Side-chain changes in a minibinder against a YbjN domain-containing protein

Target, a YbjN domain-containing protein from Bacteroidales (possibly a single domain of it): MNLNDLMLDYLRKEGYRPDVTNFGIAFKVEGLTFLYLKDDNDDQYFRLMMPGIYDVTDDNEFAVLRALNETNGSLKVVKLYTMGEGDDRDVWVAFEILADSTPELADFVPRAISLLRAGRQDFYNRLQED

Starting minibinder, 75 residues: PSEEEIELLRKALRKLGKNIIRLIGASNGKNLSEEELDKAVDNMSYEELKFVLFVATGVDSEEVSVEEINEILGR

The predicted pose of the binder on its target:
């Protein structure tokens, strides 16, 4: 089984109701949306993301980039970054690892979800600091 | 789904789903231009369009209607 099939099986076993396409899997945890994105070029690349957690504008870009740098420096494994150009810019959170050919997803996916949520929250907290 | 519903979904994705489509392209080794992104939207199936809308908005794709799409678009 490839990572996409293993992730789908894991999510269904845990009682999630994932949406599936040929490019990945989307699901919710406590109202928050997560995206597992399949990589057609690397079948050991596990990538779980939280899409578009904050819009970036010309007015907030400096504050956003500063908060991103501080959050990335304080967290294990996850990274936050801006995506897009012009008016499309927003912030994403990513958990990315190179998995074994037969990975045990139950060993790390719960922690990956927790780390992604922690990254999102830490970023928001830093934006609120005066 | 009608052709009108599909085209309305494409309009919504061009407004709200661009970064998801860019990320999908990057996973395949492609840096999509704005023109390539528009073409990618034109080539997506109904199920793919609904998936991207769900990721972009959190709205369940099985429950998306013309009325909900119009609300998302700000009409």
């Amino acid at each position: 089984m490839n990572l996409n099939d293993l992730m789908l099986d894991y999510l269904r076993k845990e009682g999630y109701r994932p949406d599936v396409t040929n490019f990945g899997i989307a699901f919710k945890v406590e109202g928050l949306t997560f995206l597992y994105l399949k990589d057609d070029n690397d079948d050991q690349y596990f990538r779980l993301m939280m899409p578009g957690i904050y819009d970036v504008t010309d007015d907030n870009e400096f504050a956003v980039l500063r908060a991103l740098n501080e959050t990335n420096g304080s967290l294990k494994v996850v990274k936050l970054y801006t995506m897009g150009e012009g008016d499309d810019r927003d912030v994403w959170v990513a958990f990315e690892i190179l998995a074994d050919s037969t990975p045990e997803l139950a060993d790390f996916v719960p922690r990956a979800i927790s780390l992604l949520r922690a990254g999102r929250q830490d970023f928001y907290n830093r934006l609120q600091e005066d | 789904p009608s052709e009108e519903e599909i085209e309305l979904l494409r309009k919504a994705l061009r407004k709200l789903g661009k970064n998801i489509i860019r990320l999908i392209g990057a996973s395949n080794g492609k840096n999509l231009s704005e023109e390539e992104l528009d073409k990618a939207v034109d080539n997506m199936s109904y199920e793919e369009l609904k998936f991207v809308l769900f990721v972009a908005t959190g709205v369940d794709s099985e429950e998306v209607s013309v009325e909900e799409i119009n609300e998302i678009l700000g009409r």

The site comprised target strands bearing Ala26, Leu35, Leu37, Met83 and Trp92, and loops bearing Phe23, Glu85 and Asp88. The binder met it mainly through helices 1 and 3. All structures and effects on binding were computed, not measured. Each step modified the working design, the best so far, and its changes were carried forward only if predicted binding improved.

With Lys18Asn/Leu23Met, the binder was predicted to bind about as tightly as before. A hydrogen bond replaced the salt bridge from position 18 to target Asp88. Methionine preserved leucine's hydrophobic contacts and also reached target Tyr81.

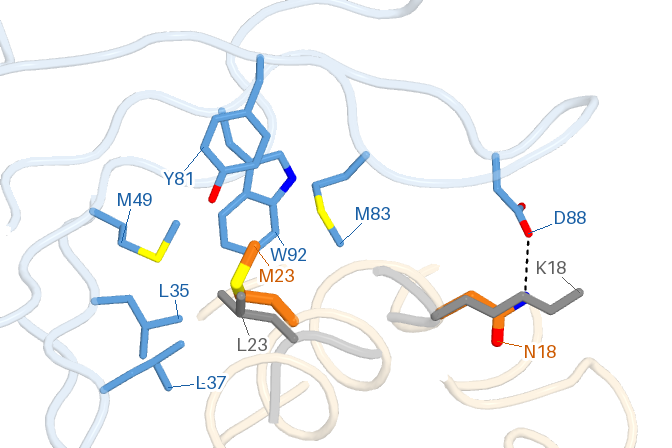
Lys18Asn/Leu23Met near target Tyr81, Asp88 and Trp92, with old side chains gray, new ones orange and target residues blue. The close-ups each come from a single predicted structure, whose polar contacts are dashed; the discussion ignores those that don't recur across predictions.

Glu47Gln/Glu48Tyr/Phe51Tyr weakened predicted binding. In helix 3, position 48 lost its hydrogen bond to target Asn22, and Tyr51 lacked phenylalanine's contacts with target Asp19, Gly24 and Ile25. The added hydroxyl may have fitted poorly against these strands.

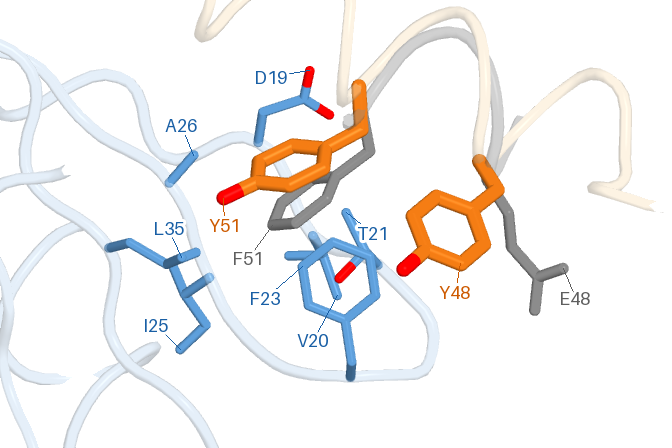
Glu48Tyr/Phe51Tyr near target Thr21, Phe23 and Ala26.

The Leu23Ala/Glu34Arg variant was predicted to bind more tightly and became the working design. Arg34 in helix 2 removed a negative charge near target Asp88 and hydrogen-bonded to the backbone of target Glu85. Ala23 in helix 1 retained only target Trp92 as a partner, so better charge matching may have outweighed lost packing.

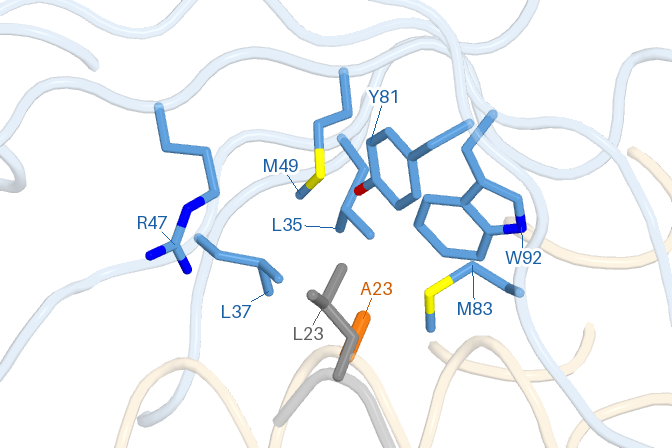
Leu23Ala near target Leu37, Met49, Met83 and Trp92.

Much weaker binding was predicted for Phe51Arg/Phe54Lys. Both new side chains formed salt bridges with target Asp19, but most of the packing across the target strands disappeared. Ion pairs were apparently no substitute for the broad faces of two aromatic rings.

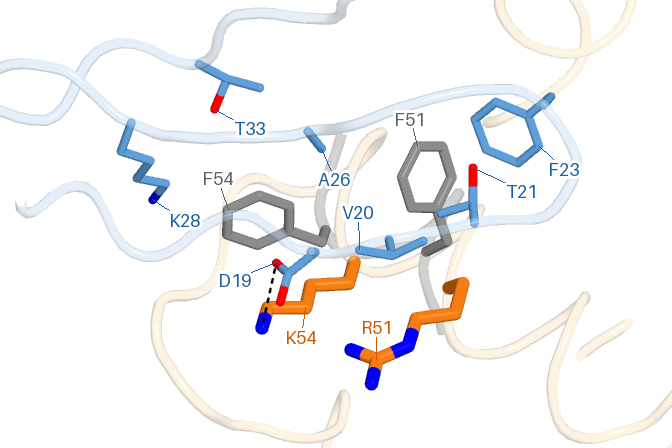
Phe51Arg/Phe54Lys near target Asp19, Phe23 and Ala26.

Ala23Ile/Phe54Arg gave a binder predicted to bind more weakly. Isoleucine restored contact with target Leu37, Met49 and Met83, whereas arginine exchanged the ring's packing for a salt bridge to target Asp19. Losing Phe54 was the likelier cost.

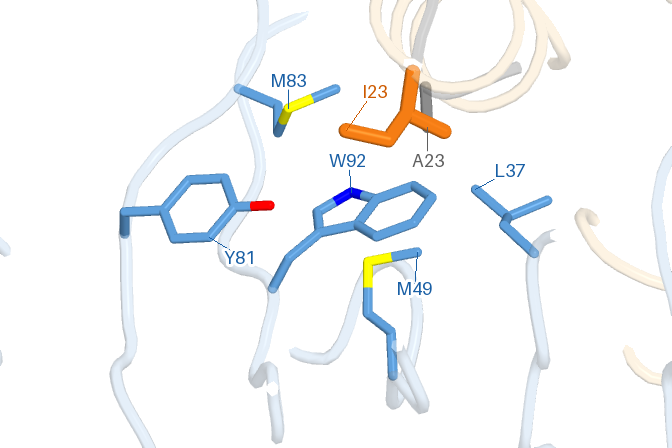
Ala23Ile near target Leu37, Met49, Met83 and Trp92.

The next step, Arg34Asp/Phe51Val, lowered predicted affinity. Asp34 lost the hydrogen bond to the target's acidic loop. Valine reached only target Asp19 and Thr21, suggesting that position 51 needed size as well as hydrophobicity.

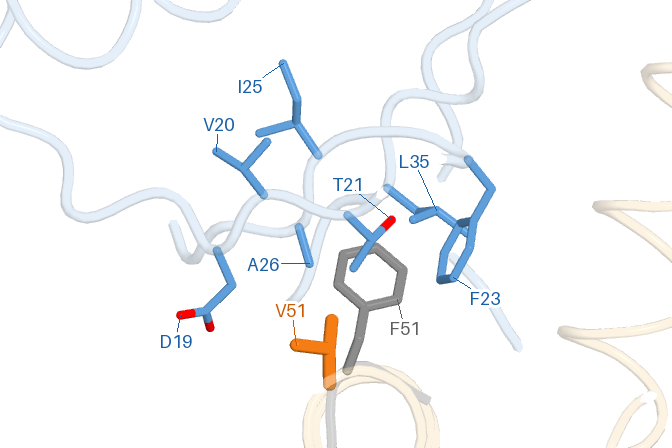
Phe51Val near target Asp19, Thr21, Phe23 and Leu35.

With Glu47Gln/Gly58Glu, the binder was predicted to bind more weakly. Position 47 still only grazed target Thr21, while loop residue 58 kept its backbone hydrogen bond to target Lys28 and added contact with target Thr33. These contacts did not explain the decline.

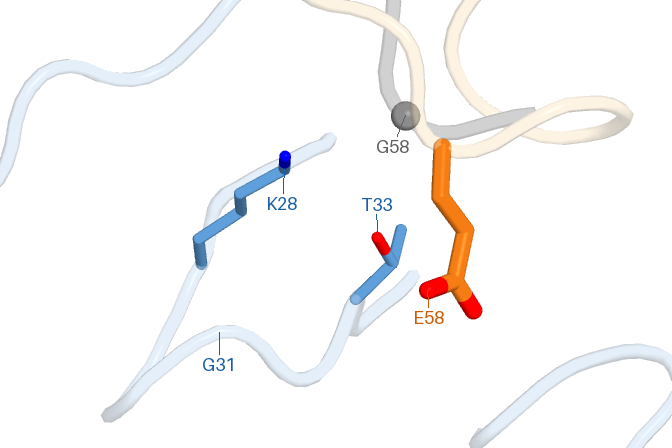
Gly58Glu near target Lys28, Gly31 and Thr33.

Glu48Gln/Val55Ala tightened predicted binding, and both helix 3 changes were kept. Gln48 stayed against target Phe23 while gaining contact with target Thr21 and a hydrogen bond to target Asn22. Ala55 still touched target Leu35 but no longer target Pro51. The neutral amide may have suited this loop better, although neither change was tested alone.

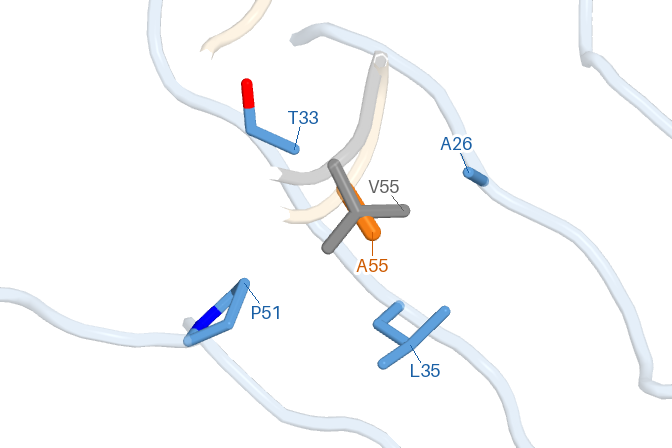
Val55Ala near target Leu35 and Pro51.

The Ala23Leu/Phe54Gly variant was predicted to bind far more weakly. Leucine regained the hydrophobic patch around target Met49, but glycine gave up all of the ring's contacts, including target Ala26, Lys28 and Thr33. Again, extra packing from helix 1 seemed unable to offset the loss of Phe54.

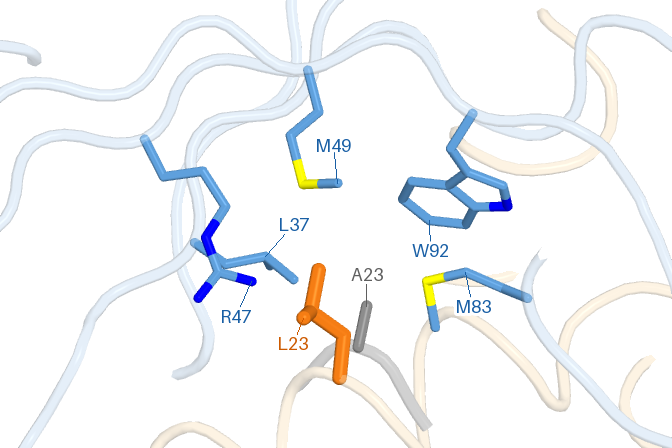
Ala23Leu near target Leu37, Met49 and Trp92.

Predicted affinity fell sharply with Ile24Lys/Met44Leu/Phe51Tyr. Lys24 added hydrogen bonds to the target backbone, and Leu44 stayed against target Phe23. However, Tyr51 lost target Asp19 and Gly24, and helix 1 lost contacts at binder Asn19, Ile20 and Ala23, suggesting a poorer fit for both helices.

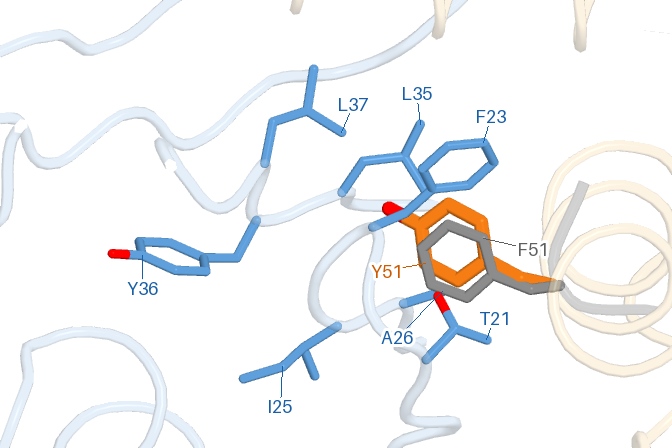
Phe51Tyr near target Phe23, Ile25 and Leu35.

For Ile20Arg/Asn28Leu/Phe51Tyr, the prediction was much weaker binding. No reliable pose emerged, leaving the new contacts unknown. Binder Ile20 had rested on target Pro51 and Trp92, a nonpolar setting that would probably accommodate a charge poorly.

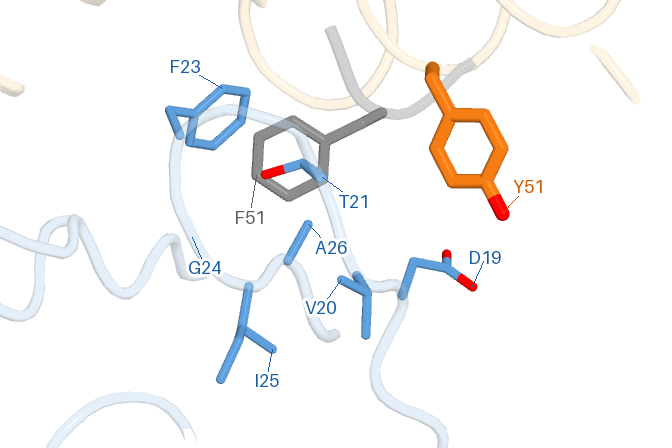
Phe51Tyr near target Asp19, Thr21 and Phe23.

Asn19Tyr/Arg22Thr produced a binder predicted to bind far more weakly. Tyrosine lay along the target's acidic loop and still hydrogen-bonded to its Asp90, but lost asparagine's bonds to the backbone of target Met83 and Asp88. Threonine forfeited arginine's packing and its salt bridge to target Asp88. Bulk apparently could not replace these polar interactions.

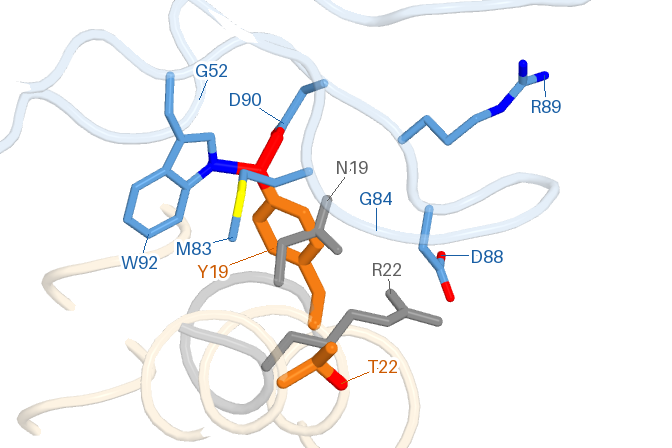
Asn19Tyr/Arg22Thr near target Met83, Asp88 and Asp90.

Met44Ser/Gly58Lys greatly weakened predicted binding. These binder loop positions had supplied packing against target Phe23 and a backbone hydrogen bond to target Lys28, respectively. The variant could not be placed with confidence, so the cause remained uncertain.

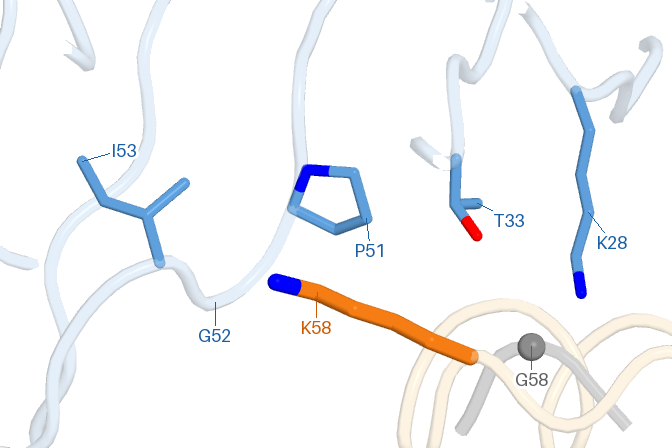
Gly58Lys near target Lys28, Thr33 and Pro51.

With Asn28Gln/Asp60Glu/Ser61Pro, the binder was predicted to bind more tightly and became the working design. Two previously unengaged loop positions joined the interface: Glu60 formed a salt bridge with target Lys28, and Pro61 lay against target Asp19. Gln28 largely withdrew from target Asp40, whose backbone instead bonded to that of binder Ser27. Glutamate's reach and proline's rigidity may both have helped.

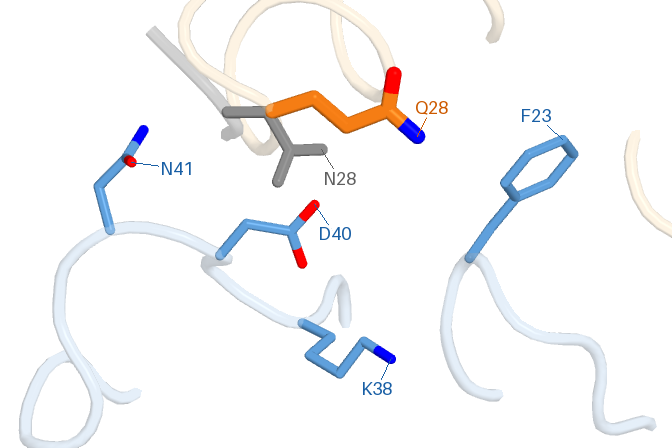
Asn28Gln near target Asp40 and Asn41.

Phe51Tyr/Phe54Tyr/Glu60Asp caused a large drop in predicted affinity. Tyr51 lost target Gly24, Ile25, Ala26 and Leu35, Tyr54 lost target Phe27 and Thr33, and the shorter Asp60 no longer paired with target Lys28. Together, these conservative changes removed much of the contact with the strands.

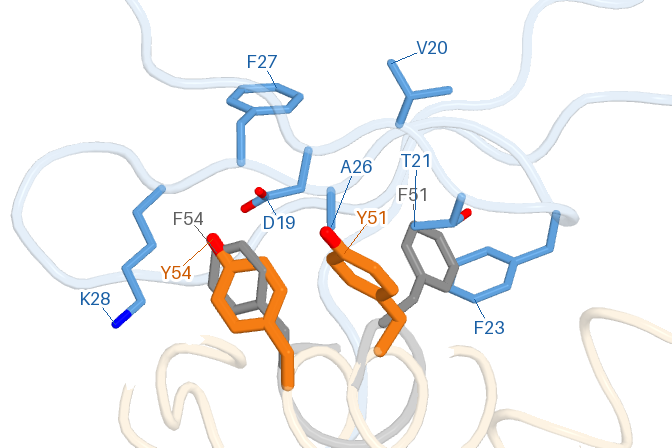
Phe51Tyr/Phe54Tyr near target Phe23, Ala26 and Lys28.

The Ile24Arg/Phe54Leu variant was predicted to bind more weakly. Arg24 kept contact with target Phe23 but not target Leu37. Leu54 reached only target Asp19 and Ala26, suggesting that an aliphatic side chain only partly replaced the ring.

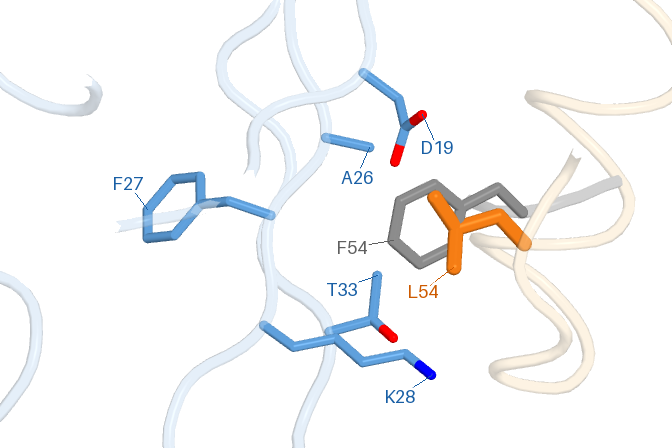
Phe54Leu near target Ala26, Phe27, Lys28 and Thr33.

Far weaker binding was predicted after Ala55Trp/Gly58Glu. Tryptophan reached target Thr21 and Ala26, and glutamate paired with target Lys28, but the binder shifted and its Ile20 left target Pro51 and Trp92. The large indole probably displaced helix 3.

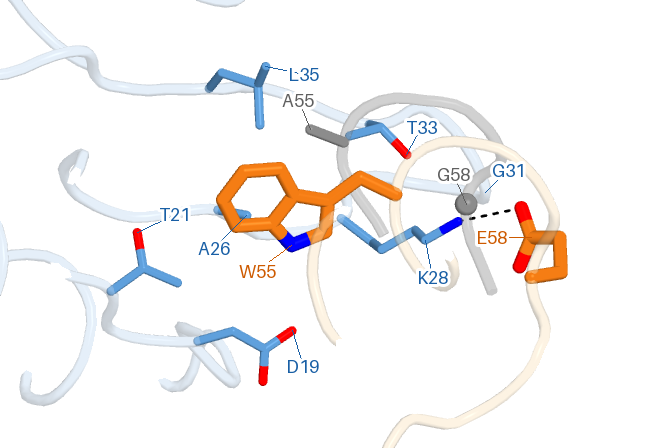
Ala55Trp/Gly58Glu near target Ala26, Lys28 and Leu35.

Ala26Lys/Ile69Val gave a binder predicted to bind more tightly, and both changes were kept. Lys26 in helix 1 only brushed target Met83, Val69 in helix 4 had no persistent target contact, and binder Glu60 lost its salt bridge to target Lys28. The contacts offered no clear reason for the gain.

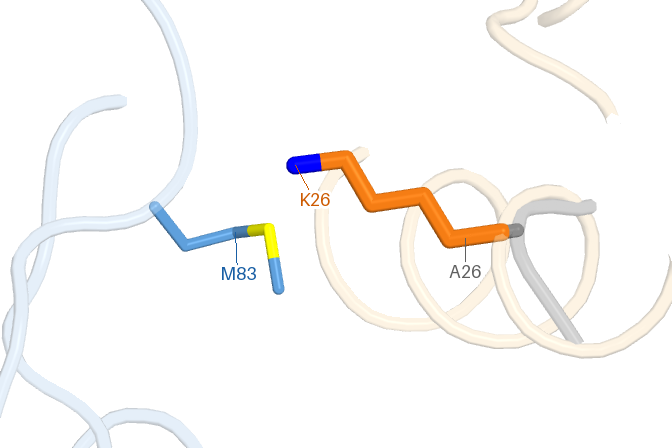
Ala26Lys near target Met83.

Arg34Glu/Leu37Ile/Glu62Ser left predicted binding essentially unchanged and was not adopted. Binder positions 37 and 62 remained unengaged. Position 34 lost salt bridges to target Glu85 and Asp88 and again placed a like charge beside the latter, which cautioned against crediting Arg34 alone for the earlier gain.

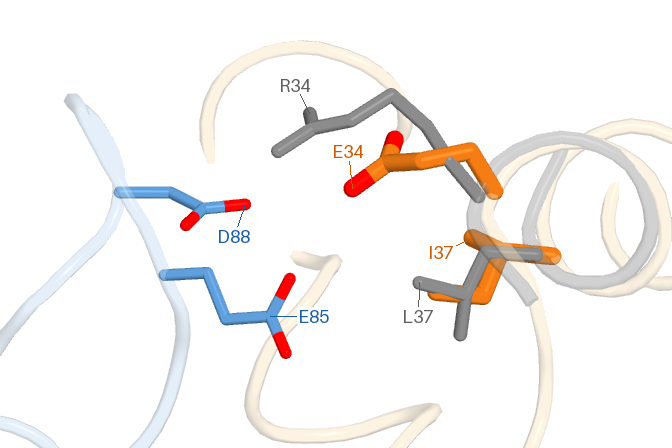
Arg34Glu/Leu37Ile near target Glu85 and Asp88.

The best design combined Leu23Ala/Ala26Lys/Asn28Gln/Glu34Arg/Glu48Gln/Val55Ala/Asp60Glu/Ser61Pro/Ile69Val. It was predicted to bind far more tightly than the starting design, with a confidently modelled interface.

Final sequence: PSEEEIELLRKALRKLGKNIIRAIGKSQGKNLSREELDKAVDNMSYEQLKFVLFAATGVEPEEVSVEEVNEILGR

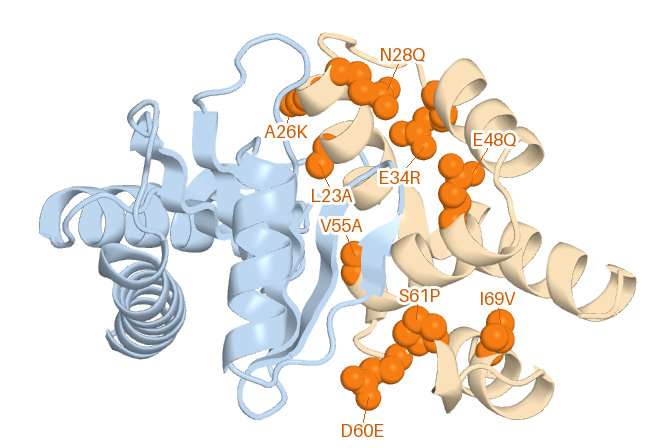
The final complex, with the target pale blue, the binder pale orange and side chains that differ from the start as orange spheres.

Overall, the predictions favored phenylalanine at binder positions 51 and 54, spread across the target strands around Ala26. In helix 1, they favored Asn19 and Arg22 for polar bonds to the target's acidic loop, with nonpolar Ile20 and Ile24 against target Trp92 and Phe23, respectively. Small side chains sufficed at binder positions 23 and 55, and gains accompanied a neutral amide at 48 and Glu60 with Pro61 in the loop. Binder Arg34 complemented the target's charge but appeared dispensable.

Because changes were always combined, these preferences for individual positions remained inferences. The predictions disfavored designs that replaced either phenylalanine, even with tyrosine, or that carried a charge at binder position 20 or 24, tryptophan at 55, or a charged residue in place of Gly58. New salt bridges did not rescue predicted binding when the aromatic packing was lost.